Mutating a nanobody against a PqqD family protein

The target is a PqqD family protein from Oscillospiraceae, possibly a single domain of it.

Target sequence: MKIKDGFLVKKIVDDYLVVPTGDNIVDFAVAVSLNESGAFLWEQLKSDRTKEDLVRALMAEYEAVDNATAEKDVVEFISLLKSHGFLSE

Starting nanobody, numbered sequentially along the chain: QVQLQESGGGLVQAGGSLRLSCTYSGQTYSIQAMGWFRQAPGKERETVATIRWNSGRTQYADAVKGRFTISRDNAKDTVYLEMNSLKPEDTAVYYCASRTGFINGGPYDNWGQGTQVTVSS

Structure prediction before any mutation:
């Protein structure tokens, strides 16, 4: 799974704003912002990644996280990205 | 999940001071904000003070502005509420809560058990 082309992430004070570009401007009228760890996972997804890759990356970046908890959080994030139409096939 | 535990509540005279503590643990990478909320008997729960996790930006209810201070000590994994110039109307159960998730927004979804603050006249 991978983020679609036509999105940028800009850090604005407290948040990481997802900014549509090109053809996506018309389809994504509502702004979405990520926290710092959400932006970290987004960066991983600029390349093709599996769920397991994302769990591994999250646990390597952040301390004291068990695998089951990280997996649940990653699955939820993937579901939200799909529902917003951010993921490519 | 983020686990929260409040402490520091008690009985204090009007004009007095008190510091509440909220110790947090668990999936702290998911925290977007934390805050203090209060509920007096027969009233709805209300926001007292909040702190944004990344910037440290704070917000306060008008009724406590200038009297209460929210702060964070990362070394102790603790968020504080310093309450000064306390009034009888500040009497309530005070709750610590966190808002979590990778996409910002949504409700405060993790709550402590609460600590009673009673301000006598």
């Amino acid at each position: 799974m991978k983020i679609k082309d036509g999105f940028l992430v800009k850090k604005i004070v407290d948040d990481y704003l997802v900014v549509p570009t090109g053809d996506n401007i018309v389809d994504f009228a509502v702004a979405v912002s990520l926290n710092e760890s959400g932006a970290f996972l987004w960066e991983q997804l600029k390349s093709d990644r599996t769920k397991e890759d994302l769990v591994r990356a999250l646990m390597a970046e952040y301390e004291a996280v068990d695998n089951a908890t990280a997996e649940k959080d990653v699955v939820e994030f993937i579901s939200l990205l799909k529902s917003h139409g951010f993921l490519s096939e | 999940q983020v686990q929260l535990q409040e402490s520091g509540g008690g009985l204090v005279q009007a004009g007095g001071s008190l510091r509440l503590s909220c110790t947090y643990s668990g999936q702290t990478y998911s925290i977007q904000a934390m805050g203090w909320f209060r509920q007096a008997p027969g009233k709805e729960r209300e926001t007292v003070a909040t702190i944004r996790w990344n910037s440290g930006r704070t917000q306060y209810a008008d009724a406590v502005k200038g009297r209460f201070t929210i702060s964070r000590d990362n070394a102790k994994d603790t968020v504080y509420l310093e309450m000064n110039s306390l009034k009888p109307e500040d009497t309530a159960v005070y709750y610590c809560a966190s808002r979590t998730g990778f996409i910002n927004g949504g409700p405060y979804d993790n709550w402590g058990q609460g600590t009673q603050v009673t301000v006598s006249s």

All structures and binding effects described here are inferred by computation, and none has been observed in an experiment.

The first variant changes S to H at position 55, in the nanobody's CDR2, and ranks lower than the starting design. The serine lies against the target's loop residue D14 and hydrogen bonds to it. Histidine gives up that contact and bonds to the target's K11 instead, apparently a poor trade for a small hydroxyl well placed beside an aspartate. The starting design remains the incumbent, the best so far, on which each new variant is built.

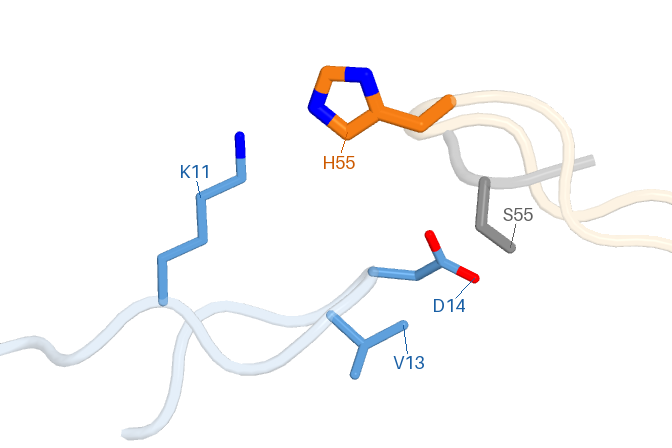
S to H at position 55 near target K11, V13 and D14, with the old side chain in gray, the new one in orange and the target's residues in blue. Throughout, dashed lines are the polar contacts of just the one model drawn; the text counts only contacts that most of the models share.

N to D at position 104, in CDR3, also ranks lower. The asparagine hydrogen bonds to the target's D15 and S33 and to the backbone of L34, while its own backbone pairs with that of S33. The aspartate variant cannot be placed reliably on the target. Aspartate has nearly the same shape, but it lacks the amide's hydrogen bond donor and would bring a negative charge close to D15, which may explain the result.

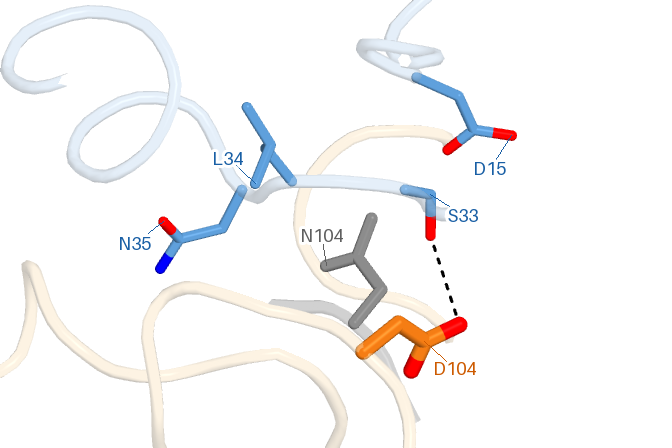
N to D at position 104, beside target D15, S33, L34 and N35.

With N to S at position 104, the design ranks lower than the incumbent. Serine keeps the bond to the target's D15 and the backbone pairing with S33, but loses the side-chain bond to S33 and its hold on L34. Elsewhere, the nanobody's N54 comes to rest against the target's E36. A hydroxyl seems able to do only part of the amide's job along this strand.

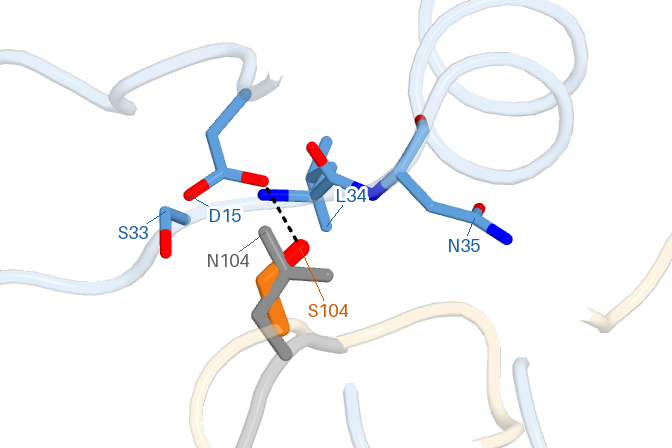
N to S at position 104, with target D15, S33, L34 and N35.

Changing G to L at position 101, in CDR3, gives a variant that ranks far lower. The glycine hydrogen bonds through its backbone to the target's N35, and with leucine there is no dependable model of the complex. Glycine needs little room and adopts backbone angles that other residues find difficult, so leucine may crowd the interface or distort the loop.

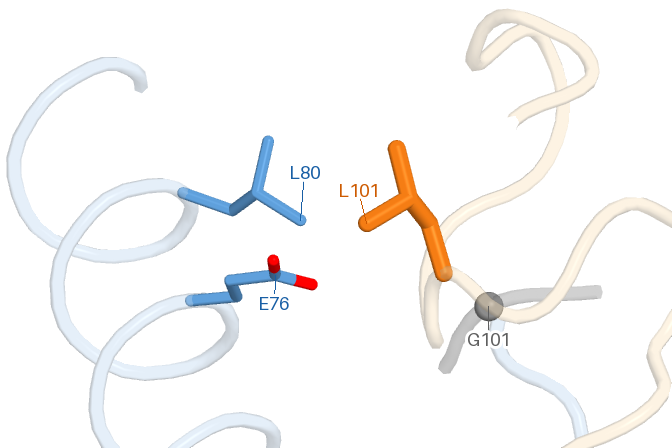
G to L at position 101, shown with target E76 and L80.

Q to N at position 27, in CDR1, ranks higher. Both amides lie against T69 and hydrogen bond to D73 on a target helix, so the contacts do not explain the gain. One possibility is that the shorter side chain gives up less freedom to make the same bond. N27 is carried forward in the new incumbent.

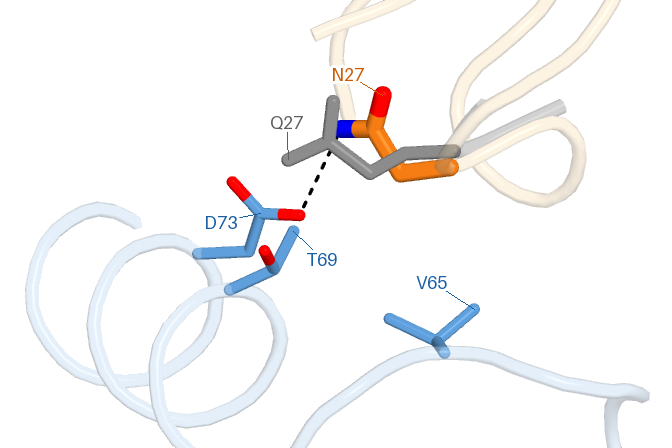
Q to N at position 27, near target V65, T69 and D73.

The next variant, Y to Q at position 29 in CDR1, ranks far lower. The tyrosine nestles among the target's S37, L58, Y62, V65 and D73, hydrogen bonds to D73, and uses its backbone to bond to N35 and S37. Glutamine yields no trustworthy binding arrangement. It can form hydrogen bonds, but probably cannot replace a broad ring against those largely nonpolar neighbors.

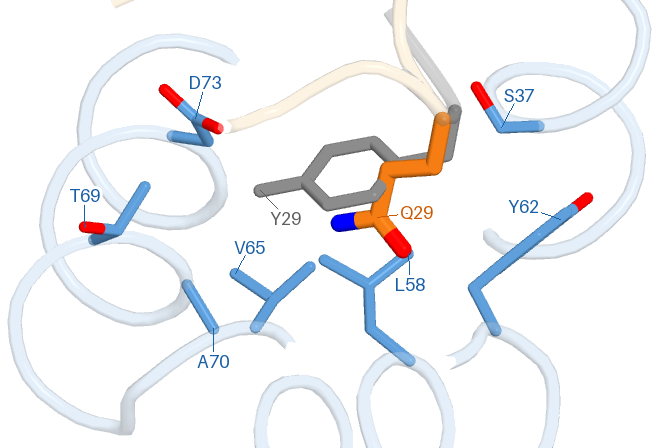
Y to Q at position 29, with the variant laid onto the earlier design's pose among target S37, L58, Y62, V65 and D73.

Mutating N to P at position 104 leaves the design ranked lower. Proline touches the target's D15, S33 and L34 but makes none of the asparagine's hydrogen bonds, as one might expect of a residue with neither a polar side chain nor a backbone NH. CDR1 is affected too. The nanobody's N27 trades its bond to the target's D73 for one to the backbone of D66, while Y29 gains contact with A64 but loses its backbone bond to N35 and its fit against S37.

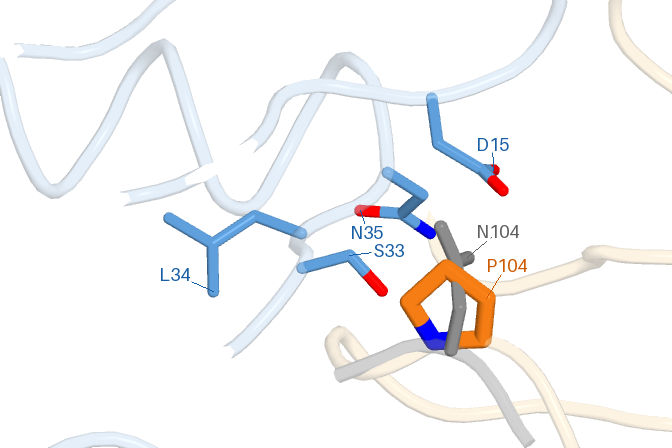
N to P at position 104, alongside target D15, S33, L34 and N35.

Y to H at position 29 ranks far lower, and the prediction does not settle on a binding position. Histidine keeps an aromatic ring, but a smaller and more polar one. It plausibly cannot both cover the target's L58, Y62 and V65 and bond to D73 as tyrosine does.

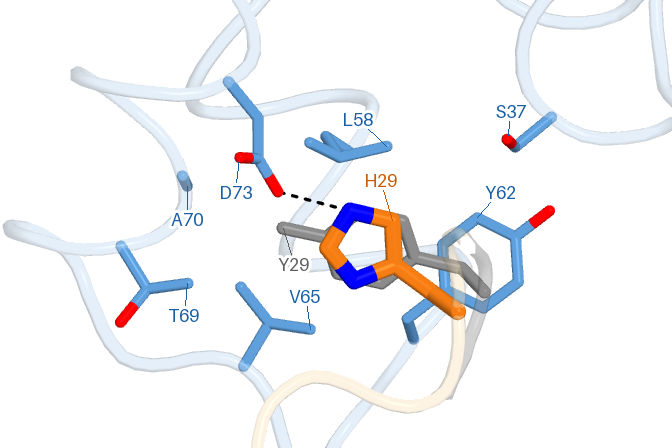
Y to H at position 29, among target S37, L58, Y62, V65 and D73.

For Y to I at position 29, the ranking is far lower as well, and the placement on the target is uncertain. Isoleucine is hydrophobic, which might suit the target's L58 and V65, but it is short, branched and unable to offer D73 a side-chain hydrogen bond. Nonpolar character alone seems insufficient.

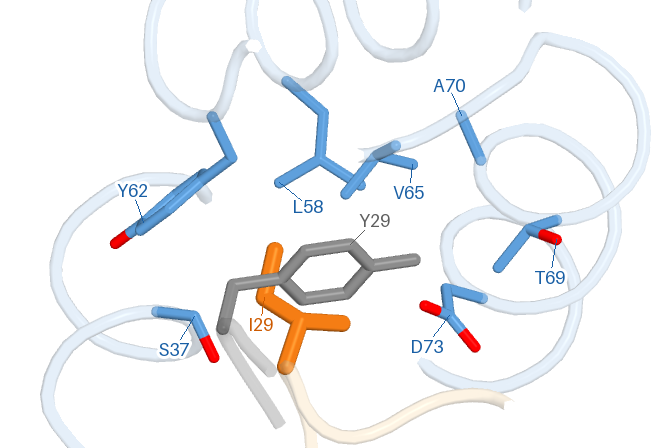
Y to I at position 29, with target S37, L58, Y62, V65 and D73.

A variant with Y to F at position 29 ranks far lower and has no reliable bound model. This comparison is especially informative because phenylalanine keeps the ring and removes only the hydroxyl. It suggests that the hydroxyl, presumably through its bond to the target's D73, matters greatly even when the hydrophobic bulk is preserved.

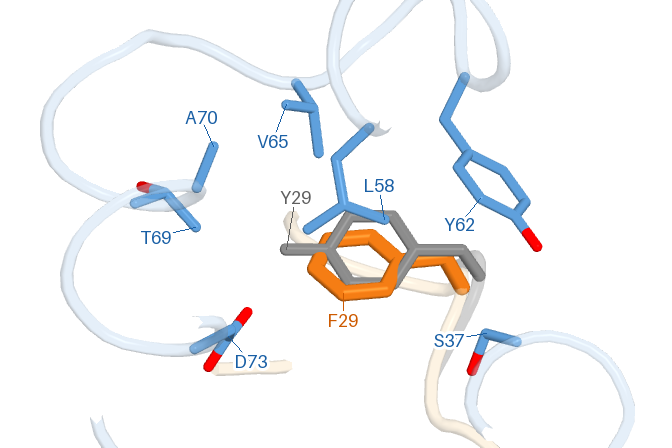
Y to F at position 29, surrounded by target S37, L58, Y62, V65 and D73.

Putting K in place of Y at position 29 ranks far lower, again without a convincing complex. Lysine could in principle pair with the target's D73. However, its flexible chain is a poor substitute for a flat ring, and burying its charge near L58 and V65 would probably be costly.

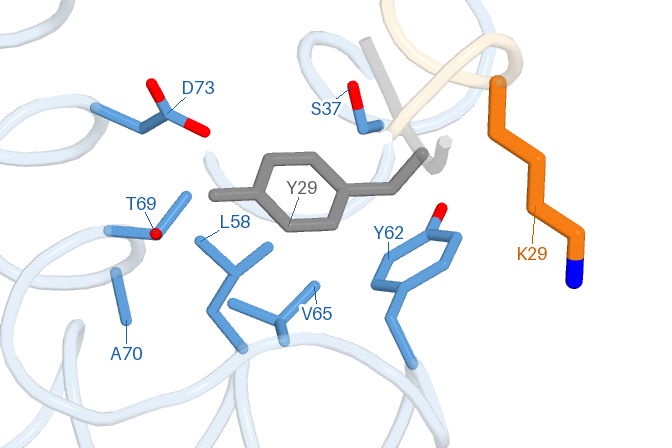
Y to K at position 29, near target S37, L58, Y62, V65 and D73.

N to S at position 104, now made on the incumbent carrying N27, ranks far lower. In this background the asparagine also touches the target's N35 and bonds to its backbone. Serine retains the D15 bond and the backbone pairing with S33, but drops the side-chain bond to S33 and the contacts with L34 and N35. The nanobody's F102 also loses touch with the target's L58. The drop may be steeper this time because the asparagine was doing more.

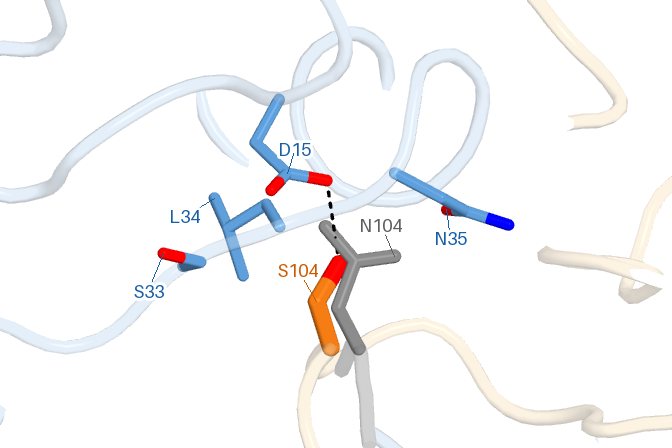
N to S at position 104 in the N27 design, beside target D15, S33, L34 and N35.

Y to S at position 29 ranks far lower, with no well-defined fit to the target. Serine has a hydroxyl but holds it close to the backbone, with no ring to fill the space by the target's L58, Y62 and V65. Read alongside phenylalanine, this suggests that the site needs the ring and the hydroxyl together.

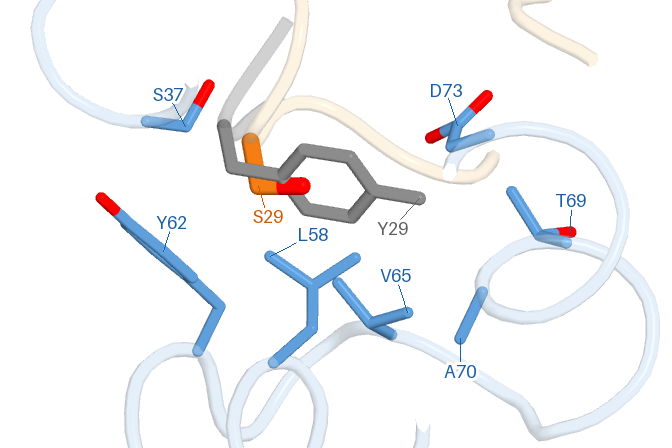
Y to S at position 29, shown with target S37, L58, Y62, V65 and D73.

When N changes to Y at position 54, in CDR2, the variant ranks about level with the incumbent. The asparagine only grazes the target's D14, Y16, N35 and E36. Tyrosine settles against E36, while the nanobody's Y29 loses its fit against the target's S37. The position appears to have room for a large side chain without clearly profiting from it, and the mutation is not kept.

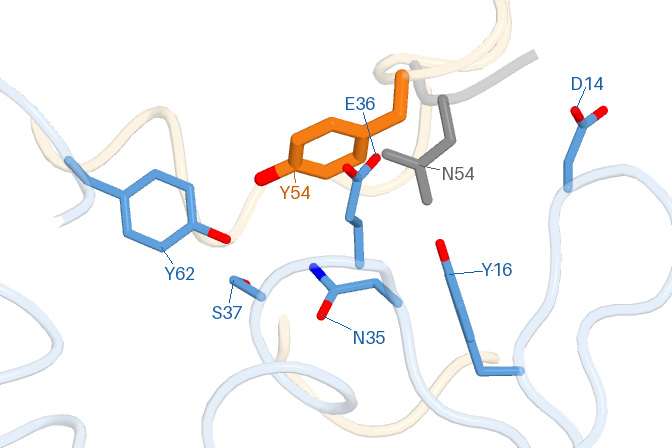
N to Y at position 54, near target D14, Y16, N35 and E36.

Q to T at position 32, in the nanobody's CDR1, ranks far lower, and the complex cannot be modelled with confidence. The glutamine makes only faint contact with the target's N35, so its contacts do not account for so large an effect. It may help shape the binding loops in a way that the shorter, branched threonine cannot.

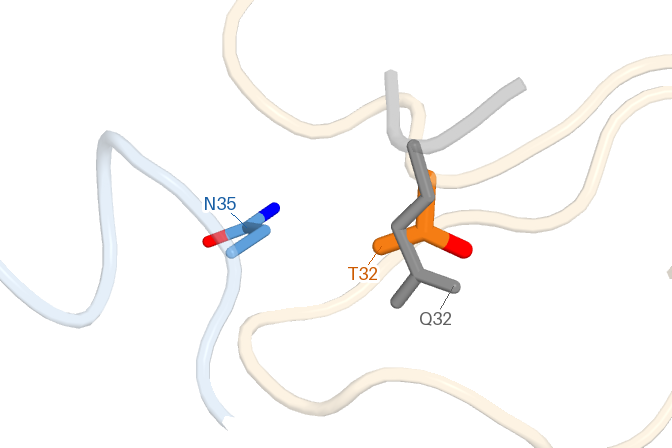
Q to T at nanobody position 32, next to target N35.

The variant with S to K at position 30, in CDR1, ranks higher. Serine only brushes the target's N35 and S37, whereas lysine lies along D73 and forms salt bridges with D73 and E76. These acids sit about a turn apart on one helix, a natural site for a long, positively charged side chain. In CDR3, F102 exchanges contact with the target's L58 for L80, and N104 loses its fit against L34 and its bond to the backbone of N35. The salt bridges likely outweigh those losses, and K30 joins N27 in the incumbent.

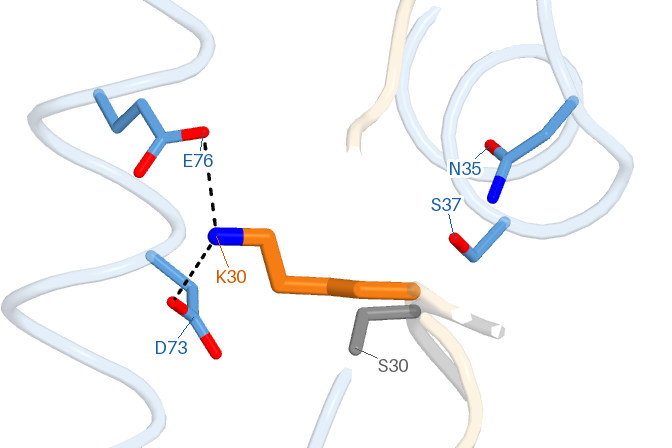
S to K at position 30, with target N35, S37, D73 and E76.

N to P at position 54 ranks higher. In the current incumbent the asparagine rests against the target's E36, and proline keeps that contact while also meeting D14. Its compact ring may fit between them better than asparagine or tyrosine does, and its restricted backbone may steady CDR2. P54 is carried forward with N27 and K30.

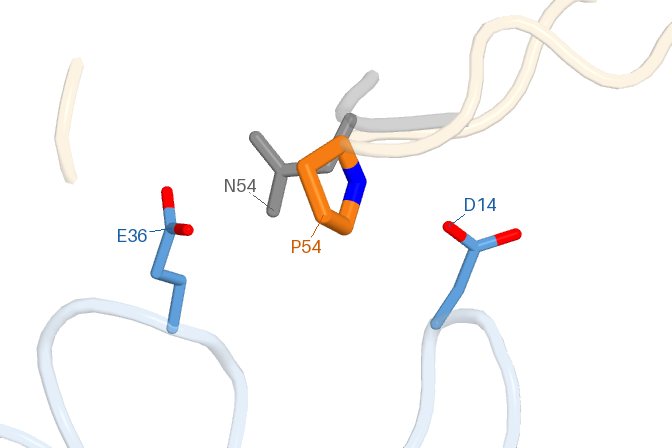
N to P at position 54, beside target D14 and E36.

Replacing K with Y at position 30 ranks lower. Tyrosine still lies against the target's D73 and hydrogen bonds to E76, but a neutral side chain cannot keep the salt bridges. The nanobody's N27 also loses its bond to D73, and F102 its contact with the target's L80. Together with serine, this points to positive charge, beyond reach alone, as the useful property here.

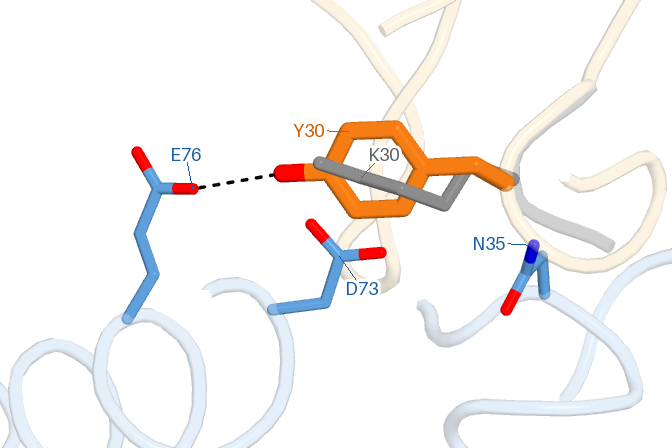
K to Y at position 30, near target N35, D73 and E76.

P to T at position 54 ranks lower than the incumbent. Threonine only skims the target's D14 and E36, where proline sits snugly against both. Its hydroxyl finds no bond to either acid, and the loop presumably loses the restraint of the proline ring.

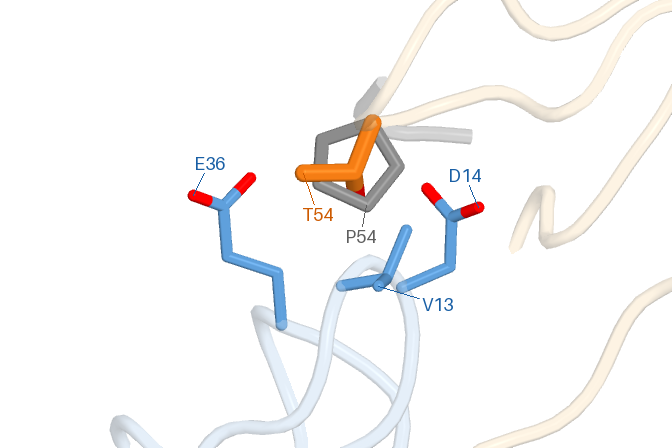
P to T at position 54, with target V13, D14 and E36.

The best design overall carries Q to N at position 27, S to K at position 30 and N to P at position 54. It ranks far higher than the starting nanobody, and its interface is predicted with confidence.

Final sequence: QVQLQESGGGLVQAGGSLRLSCTYSGNTYKIQAMGWFRQAPGKERETVATIRWPSGRTQYADAVKGRFTISRDNAKDTVYLEMNSLKPEDTAVYYCASRTGFINGGPYDNWGQGTQVTVSS

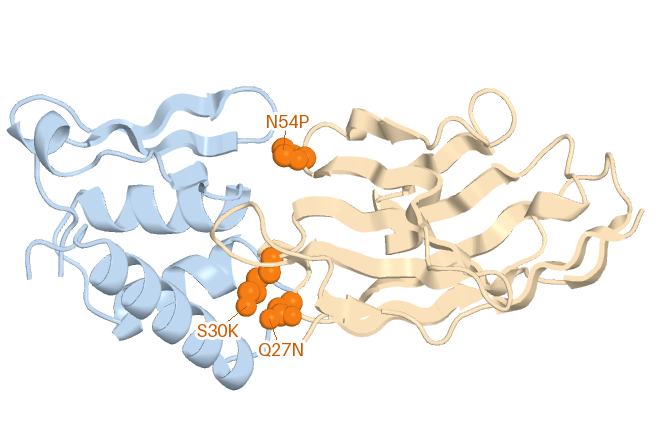
The whole final complex, with the target in pale blue, the nanobody in pale orange and the side chains that differ from the start as orange spheres.

On the side of the target around D73, the predictions favor a CDR1 that combines polar contacts with a well-fitted ring. Position 27 prefers the shorter amide for bonding to D73, and position 30 prefers a positive charge that reaches both D73 and E76. Position 29 calls for tyrosine, whose ring meets the target's L58, Y62 and V65 and which also bonds to D73.

In CDR3, the predictions favor glycine at position 101 and asparagine at position 104, which hydrogen bond to the target's S33 to N35 stretch and, from N104, to D15. Between them, the nanobody's F102 pairs its backbone with the target's N35 and sits against L41, F77 and L80, while I103 meets V32 and L80. In CDR2, proline at position 54 and serine at position 55 suit the surface around the target's D14, and R52 forms a salt bridge with D15. The roles of R52, F102 and I103 rest on modelled contacts alone, since none was mutated.

The predictions argue against replacing the nanobody's Y29, even with phenylalanine, against bulk at position 101, and against an acidic, shorter or non-bonding residue at position 104. They also disfavor removing the charge at position 30, putting threonine at position 54 or histidine at position 55, and treating the nanobody's Q32 as free to change just because it makes so little contact with the target.